Mutations in a minibinder against RusA

The binder covered a patch of the target made of two short strands, the loop between them and the beginning of a helix, a surface that mixes hydrophobic, polar and charged side chains. The target was RusA, a crossover junction endodeoxyribonuclease from Enterobacterales, and the binder was a miniprotein of 76 residues. All structures and changes in binding were computed, not measured.

Target sequence: MIVELPFPPSVNTYWLRLKTHICLSPEARAFKGEAVNIIKSAQEKQGIKKFDGDVTVKISLYLPDKRQRDVDNYSKGVLDALTNAEVWNDDSQVRQLDVKKIDNNGGRKGGKCVVEIEELERNNHV

Starting binder: QHYNFPKKELLEMVRMFDAWYLKRFPGNEEMKEIRKEFRELAKEIEADTTPREELSERFVDILEKAVELEEELLNQ

At the start, M13, M16 and F17 in the binder's first helix gathered around target P26, with F17 also reaching L16 and R29. In the third helix, V60, L63 and V67 lay along target L18, K19, H21 and C23. Binder E64 hydrogen-bonded to the target loop, while E57 and D61 formed salt bridges with its K19. Each mutant was made from the best design so far and compared with it.

1. With L63F, the binder was predicted to bind the target far less tightly. Binder L63, in the third helix, had rested against target L18 and C23, whereas the mutant could not be placed reliably on the target. The rigid aromatic ring may have been too bulky for this spot. Leucine stayed.

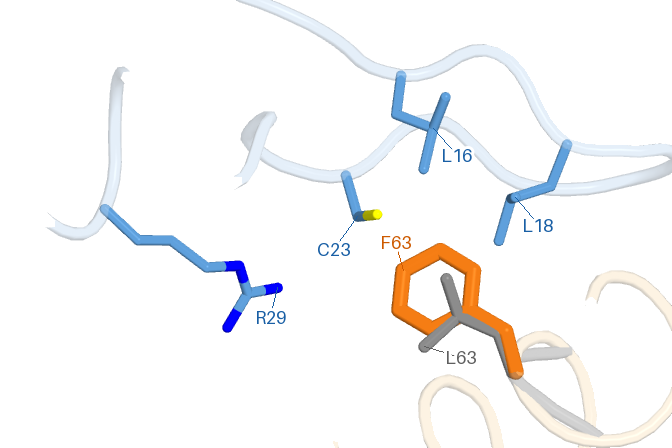
L63F overlaid on the earlier pose, with the old side chain in gray, the new one in orange and target L16, L18, C23 and R29 in blue. These views use one predicted model apiece and draw its polar contacts as dashes; the text counts only contacts that most of the models share.

2. The predicted effect of M16F on affinity was strongly beneficial. Both side chains lay against target P26 and R29 from the first helix, although binder E64 lost its contact with target L18. A flat ring probably covered the proline and the arginine's hydrocarbon stem better than flexible methionine had. M16F was carried forward.

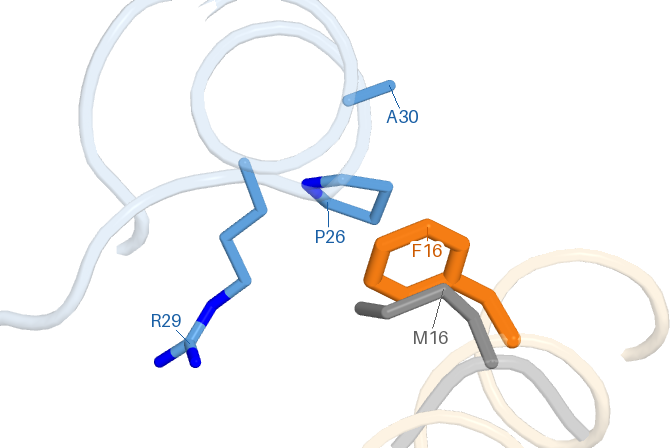
M16F with target P26, R29 and A30.

3. The E70Q mutant, set against the best design so far, was modelled as a much weaker binder. E70, in the third helix, had only grazed target R29, yet the mutant had no dependable bound position. So light a contact did not explain the loss, though removing a negative charge near arginine may have contributed. Glutamate stayed.

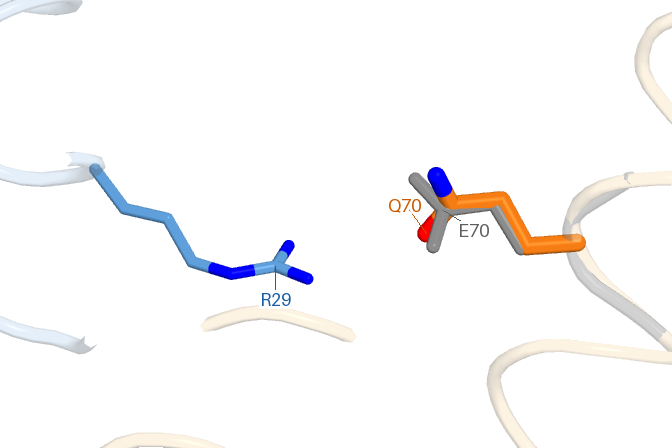
E70Q overlaid on the earlier pose, with target R29.

4. For E12R, predicted binding went up. Glutamate at this first-helix position had made no lasting contact, and arginine just brushed target E27. Reversing the charge plausibly made this part of the binder more compatible with the nearby acid. E12R was kept alongside M16F.

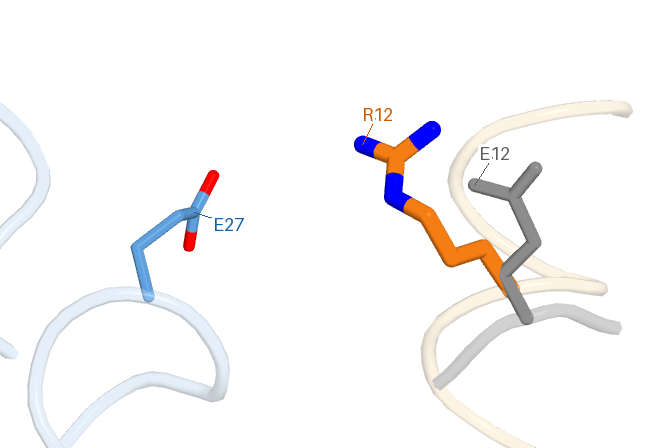
E12R with target E27.

5. With E64K, the binder was expected to hold the target far less tightly. From the third helix, E64 had hydrogen-bonded to the backbone of target K19, T20 and H21 and to the T20 and H21 side chains. The lysine mutant gave no trustworthy complex, probably because an ammonium group cannot accept hydrogen bonds as a carboxylate does. It was dropped.

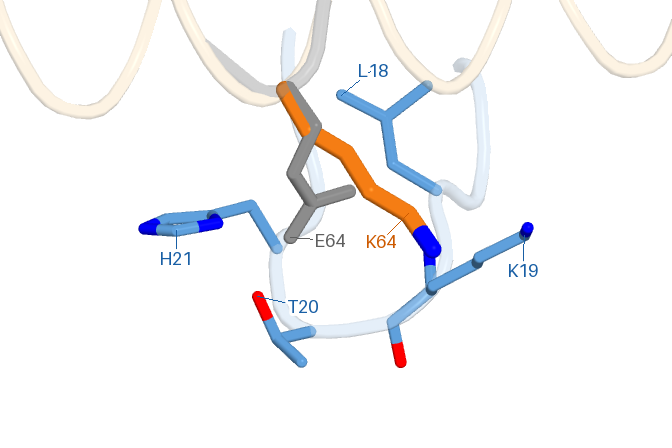
E64K overlaid on the earlier pose, with target L18, K19, T20 and H21.

6. No appreciable effect on affinity was expected from M13F. In the first helix, methionine had touched target L16 and P26, and phenylalanine kept only P26. Binder F59 picked up L16, while binder E9 came near the like-charged target E27. These shifts may have balanced out, and M13 remained.

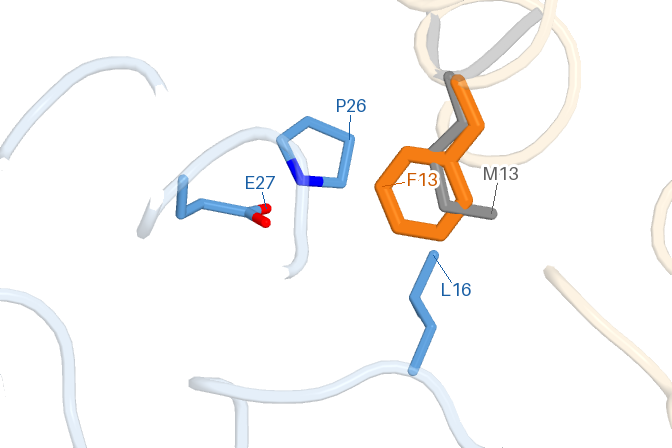
M13F with target L16, P26 and E27.

7. The L63I mutant was a weaker predicted binder than the best design so far. Isoleucine kept the contact with target L18 but lost C23, and binder M13 lost target L16. Since the two side chains are equal in size, the likely difficulty was shape: isoleucine branches closer to the backbone. Leucine was retained.

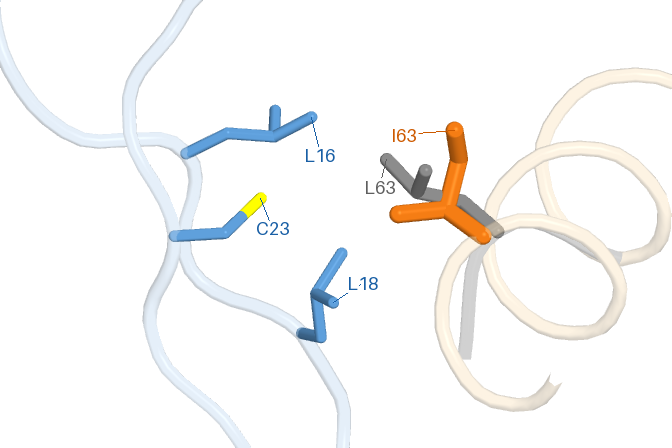
L63I with target L16, L18 and C23.

8. For R24Y, computed binding rose. Arginine, in the first helix, had no persistent partner, and tyrosine only skimmed target G33. Elsewhere, binder F16 gained contact with target A30, and binder E70 formed a salt bridge with target R29. The benefit may therefore have been indirect, through a change in how the helices sat. R24Y joined M16F and E12R.

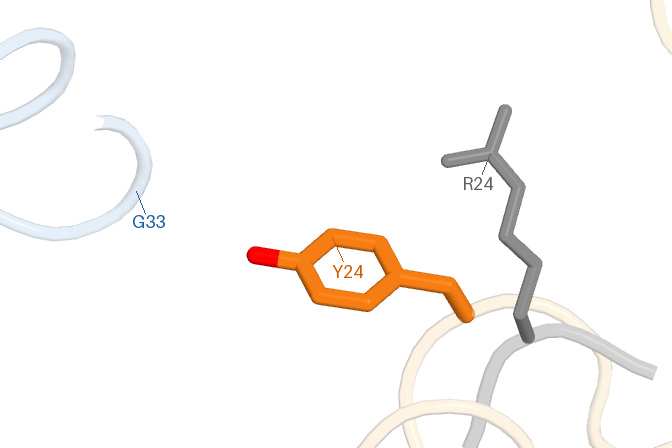
R24Y with target G33.

9. With E64K, now in the design carrying Y24, the binder was predicted to bind less tightly. This time lysine lay against target H21, but glutamate's hydrogen bonds to the loop were gone. Binder Y3 also lost its hydrogen bond to the target L18 backbone, and binder V67 lost target H21. The loop again seemed to need an acceptor, and E64 stayed.

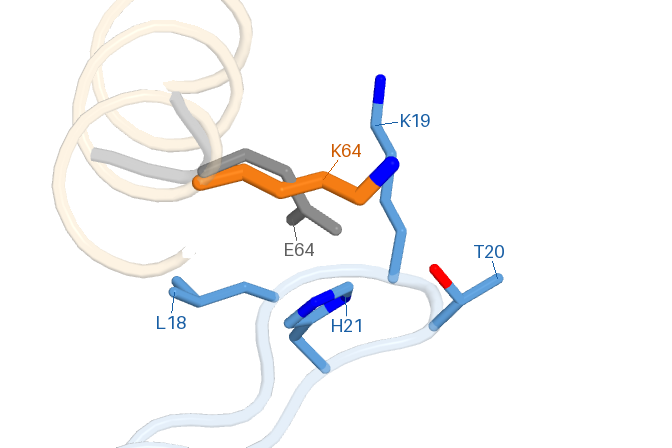
E64K with target L18, K19, T20 and H21.

10. The modelled effect of F16E on affinity was detrimental. Phenylalanine had covered target P26, R29 and A30, whereas glutamate touched only P26 and brought its charge close to target E27. Binder E64 also lost its hydrogen bond to the target H21 backbone. Reduced hydrophobic contact and charge repulsion probably both mattered. F16 was retained.

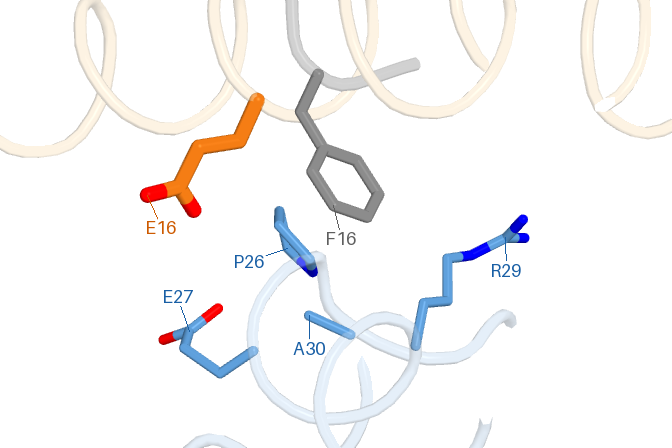
F16E with target P26, E27, R29 and A30.

11. The E64D mutant, compared with the best design so far, was predicted to be a roughly equivalent binder. The shorter aspartate gave up hydrogen bonds to the target's K19 backbone and H21 side chain. It still bonded to the T20 and H21 backbone and the T20 side chain, and it touched L18. A carboxylate holding part of the loop was apparently enough. E64 remained.

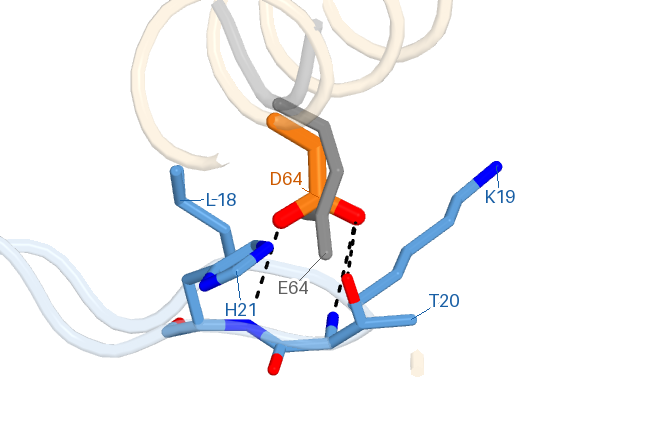
E64D with target L18, K19, T20 and H21.

12. For R12L, predicted binding stayed about level. Binder R12 by now formed a salt bridge with target E27, while leucine made no stable contact, and binder F16 lost target A30. Since the bridge proved dispensable in the model, the earlier gain from E12R may have come mainly from removing glutamate. R12 stayed.

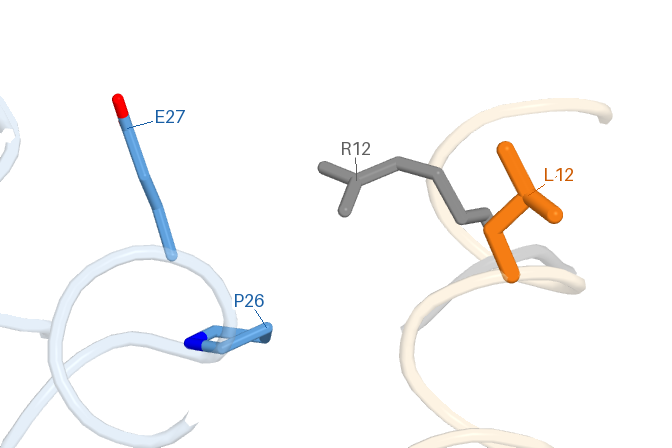
R12L with target P26 and E27.

13. With L63F, retried in the improved design, the binder again bound far less tightly in the prediction. Leucine here touched only target L18, and phenylalanine touched both L18 and C23, while binder F16 lost target A30. The contacts alone did not account for so large a drop, though the bulkier ring may have disturbed the fit. The mutation was set aside.

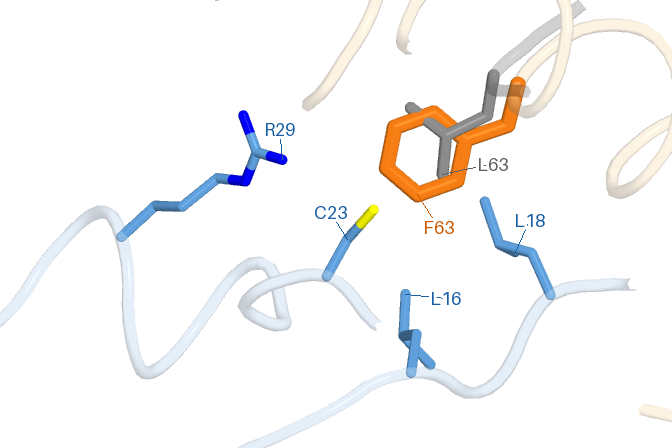
L63F with target L16, L18, C23 and R29.

14. The computed effect of L63R on affinity was severely detrimental. Leucine had sat against target L18, and no reliable binding arrangement emerged for the mutant. A long, charged side chain was presumably costly to bury against this hydrophobic surface. L63 was kept.

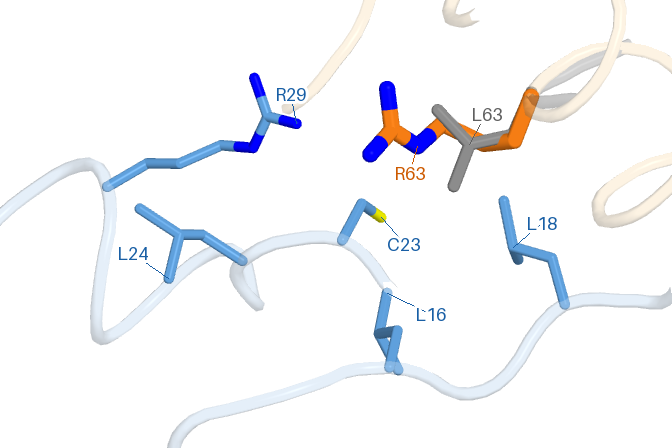
L63R overlaid on the earlier pose, with target L16, L18, C23, L24 and R29.

15. The V67Y mutant roughly matched the best design so far in predicted affinity. Tyrosine met target H21 and C23 from the third helix, as valine had, and binder E64 regained contact with target L18. This position seemed to have room for a ring without profiting from it. V67 remained.

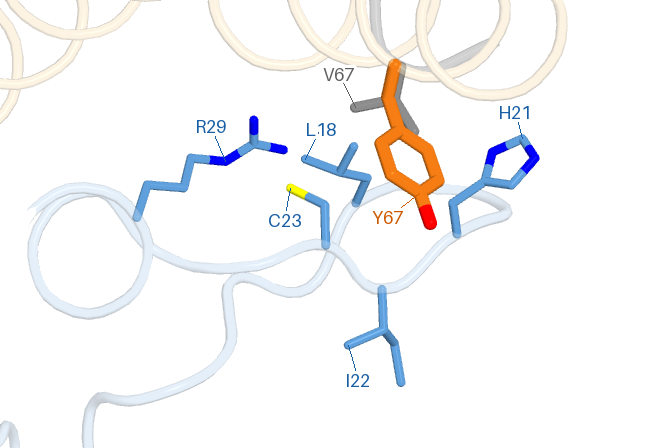
V67Y with target L18, H21, I22, C23 and R29.

16. For V60D, expected binding went down. Valine, in the third helix, had nestled against target L18 and K19, but aspartate scarcely reached L18. Binder Y3 lost its contact with target K19 and its hydrogen bond to the L18 backbone, binder E64 lost its bond to the target H21 backbone, and binder E9 approached the like-charged target E27. Despite the nearby lysine, this spot apparently suited a hydrophobic group better than an acid. Valine stayed.

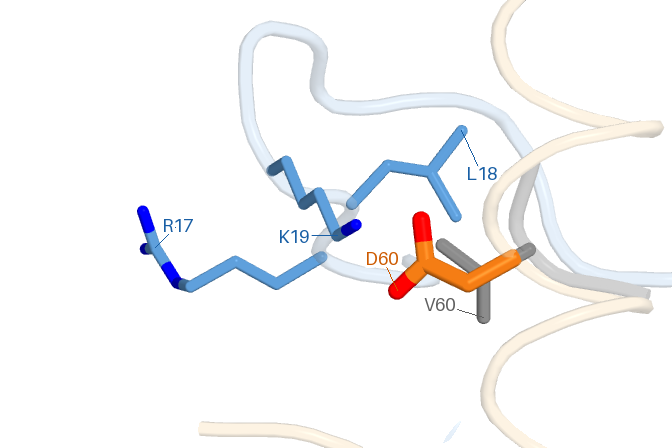
V60D with target R17, L18 and K19.

The best design overall carried E12R, M16F and R24Y. It was predicted to bind far better than the start, and its interface was modelled with confidence.

Final binder: QHYNFPKKELLRMVRFFDAWYLKYFPGNEEMKEIRKEFRELAKEIEADTTPREELSERFVDILEKAVELEEELLNQ

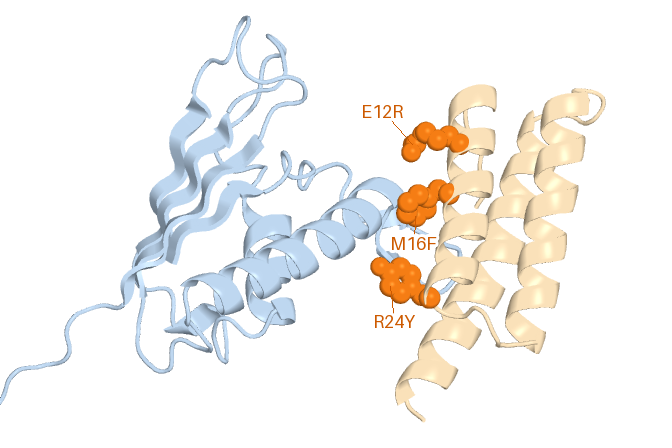
The final complex, with the target in pale blue, the binder in pale orange and the side chains changed by E12R, M16F and R24Y as orange spheres.

The predictions favored hydrophobic side chains over two parts of this target. Against target P26, R29 and A30, binder position 16 did best with phenylalanine, flanked by F17 and by either methionine or phenylalanine at 13. Against target L18, they favored valine over aspartate at binder position 60, and leucine over every alternative tried at 63. Position 67 accepted valine or tyrosine.

Around these contacts, the predictions favored a carboxylate of either length at binder position 64 to hydrogen-bond with the target loop, glutamate at 70 near target R29, and tyrosine over arginine at 24. Binder Y3, E57 and D61 also held the loop but were never varied. The choices to avoid were glutamate at 12 or 16 near target E27, aspartate at 60, lysine at 64, glutamine at 70, and an aromatic, beta-branched or positively charged side chain at 63.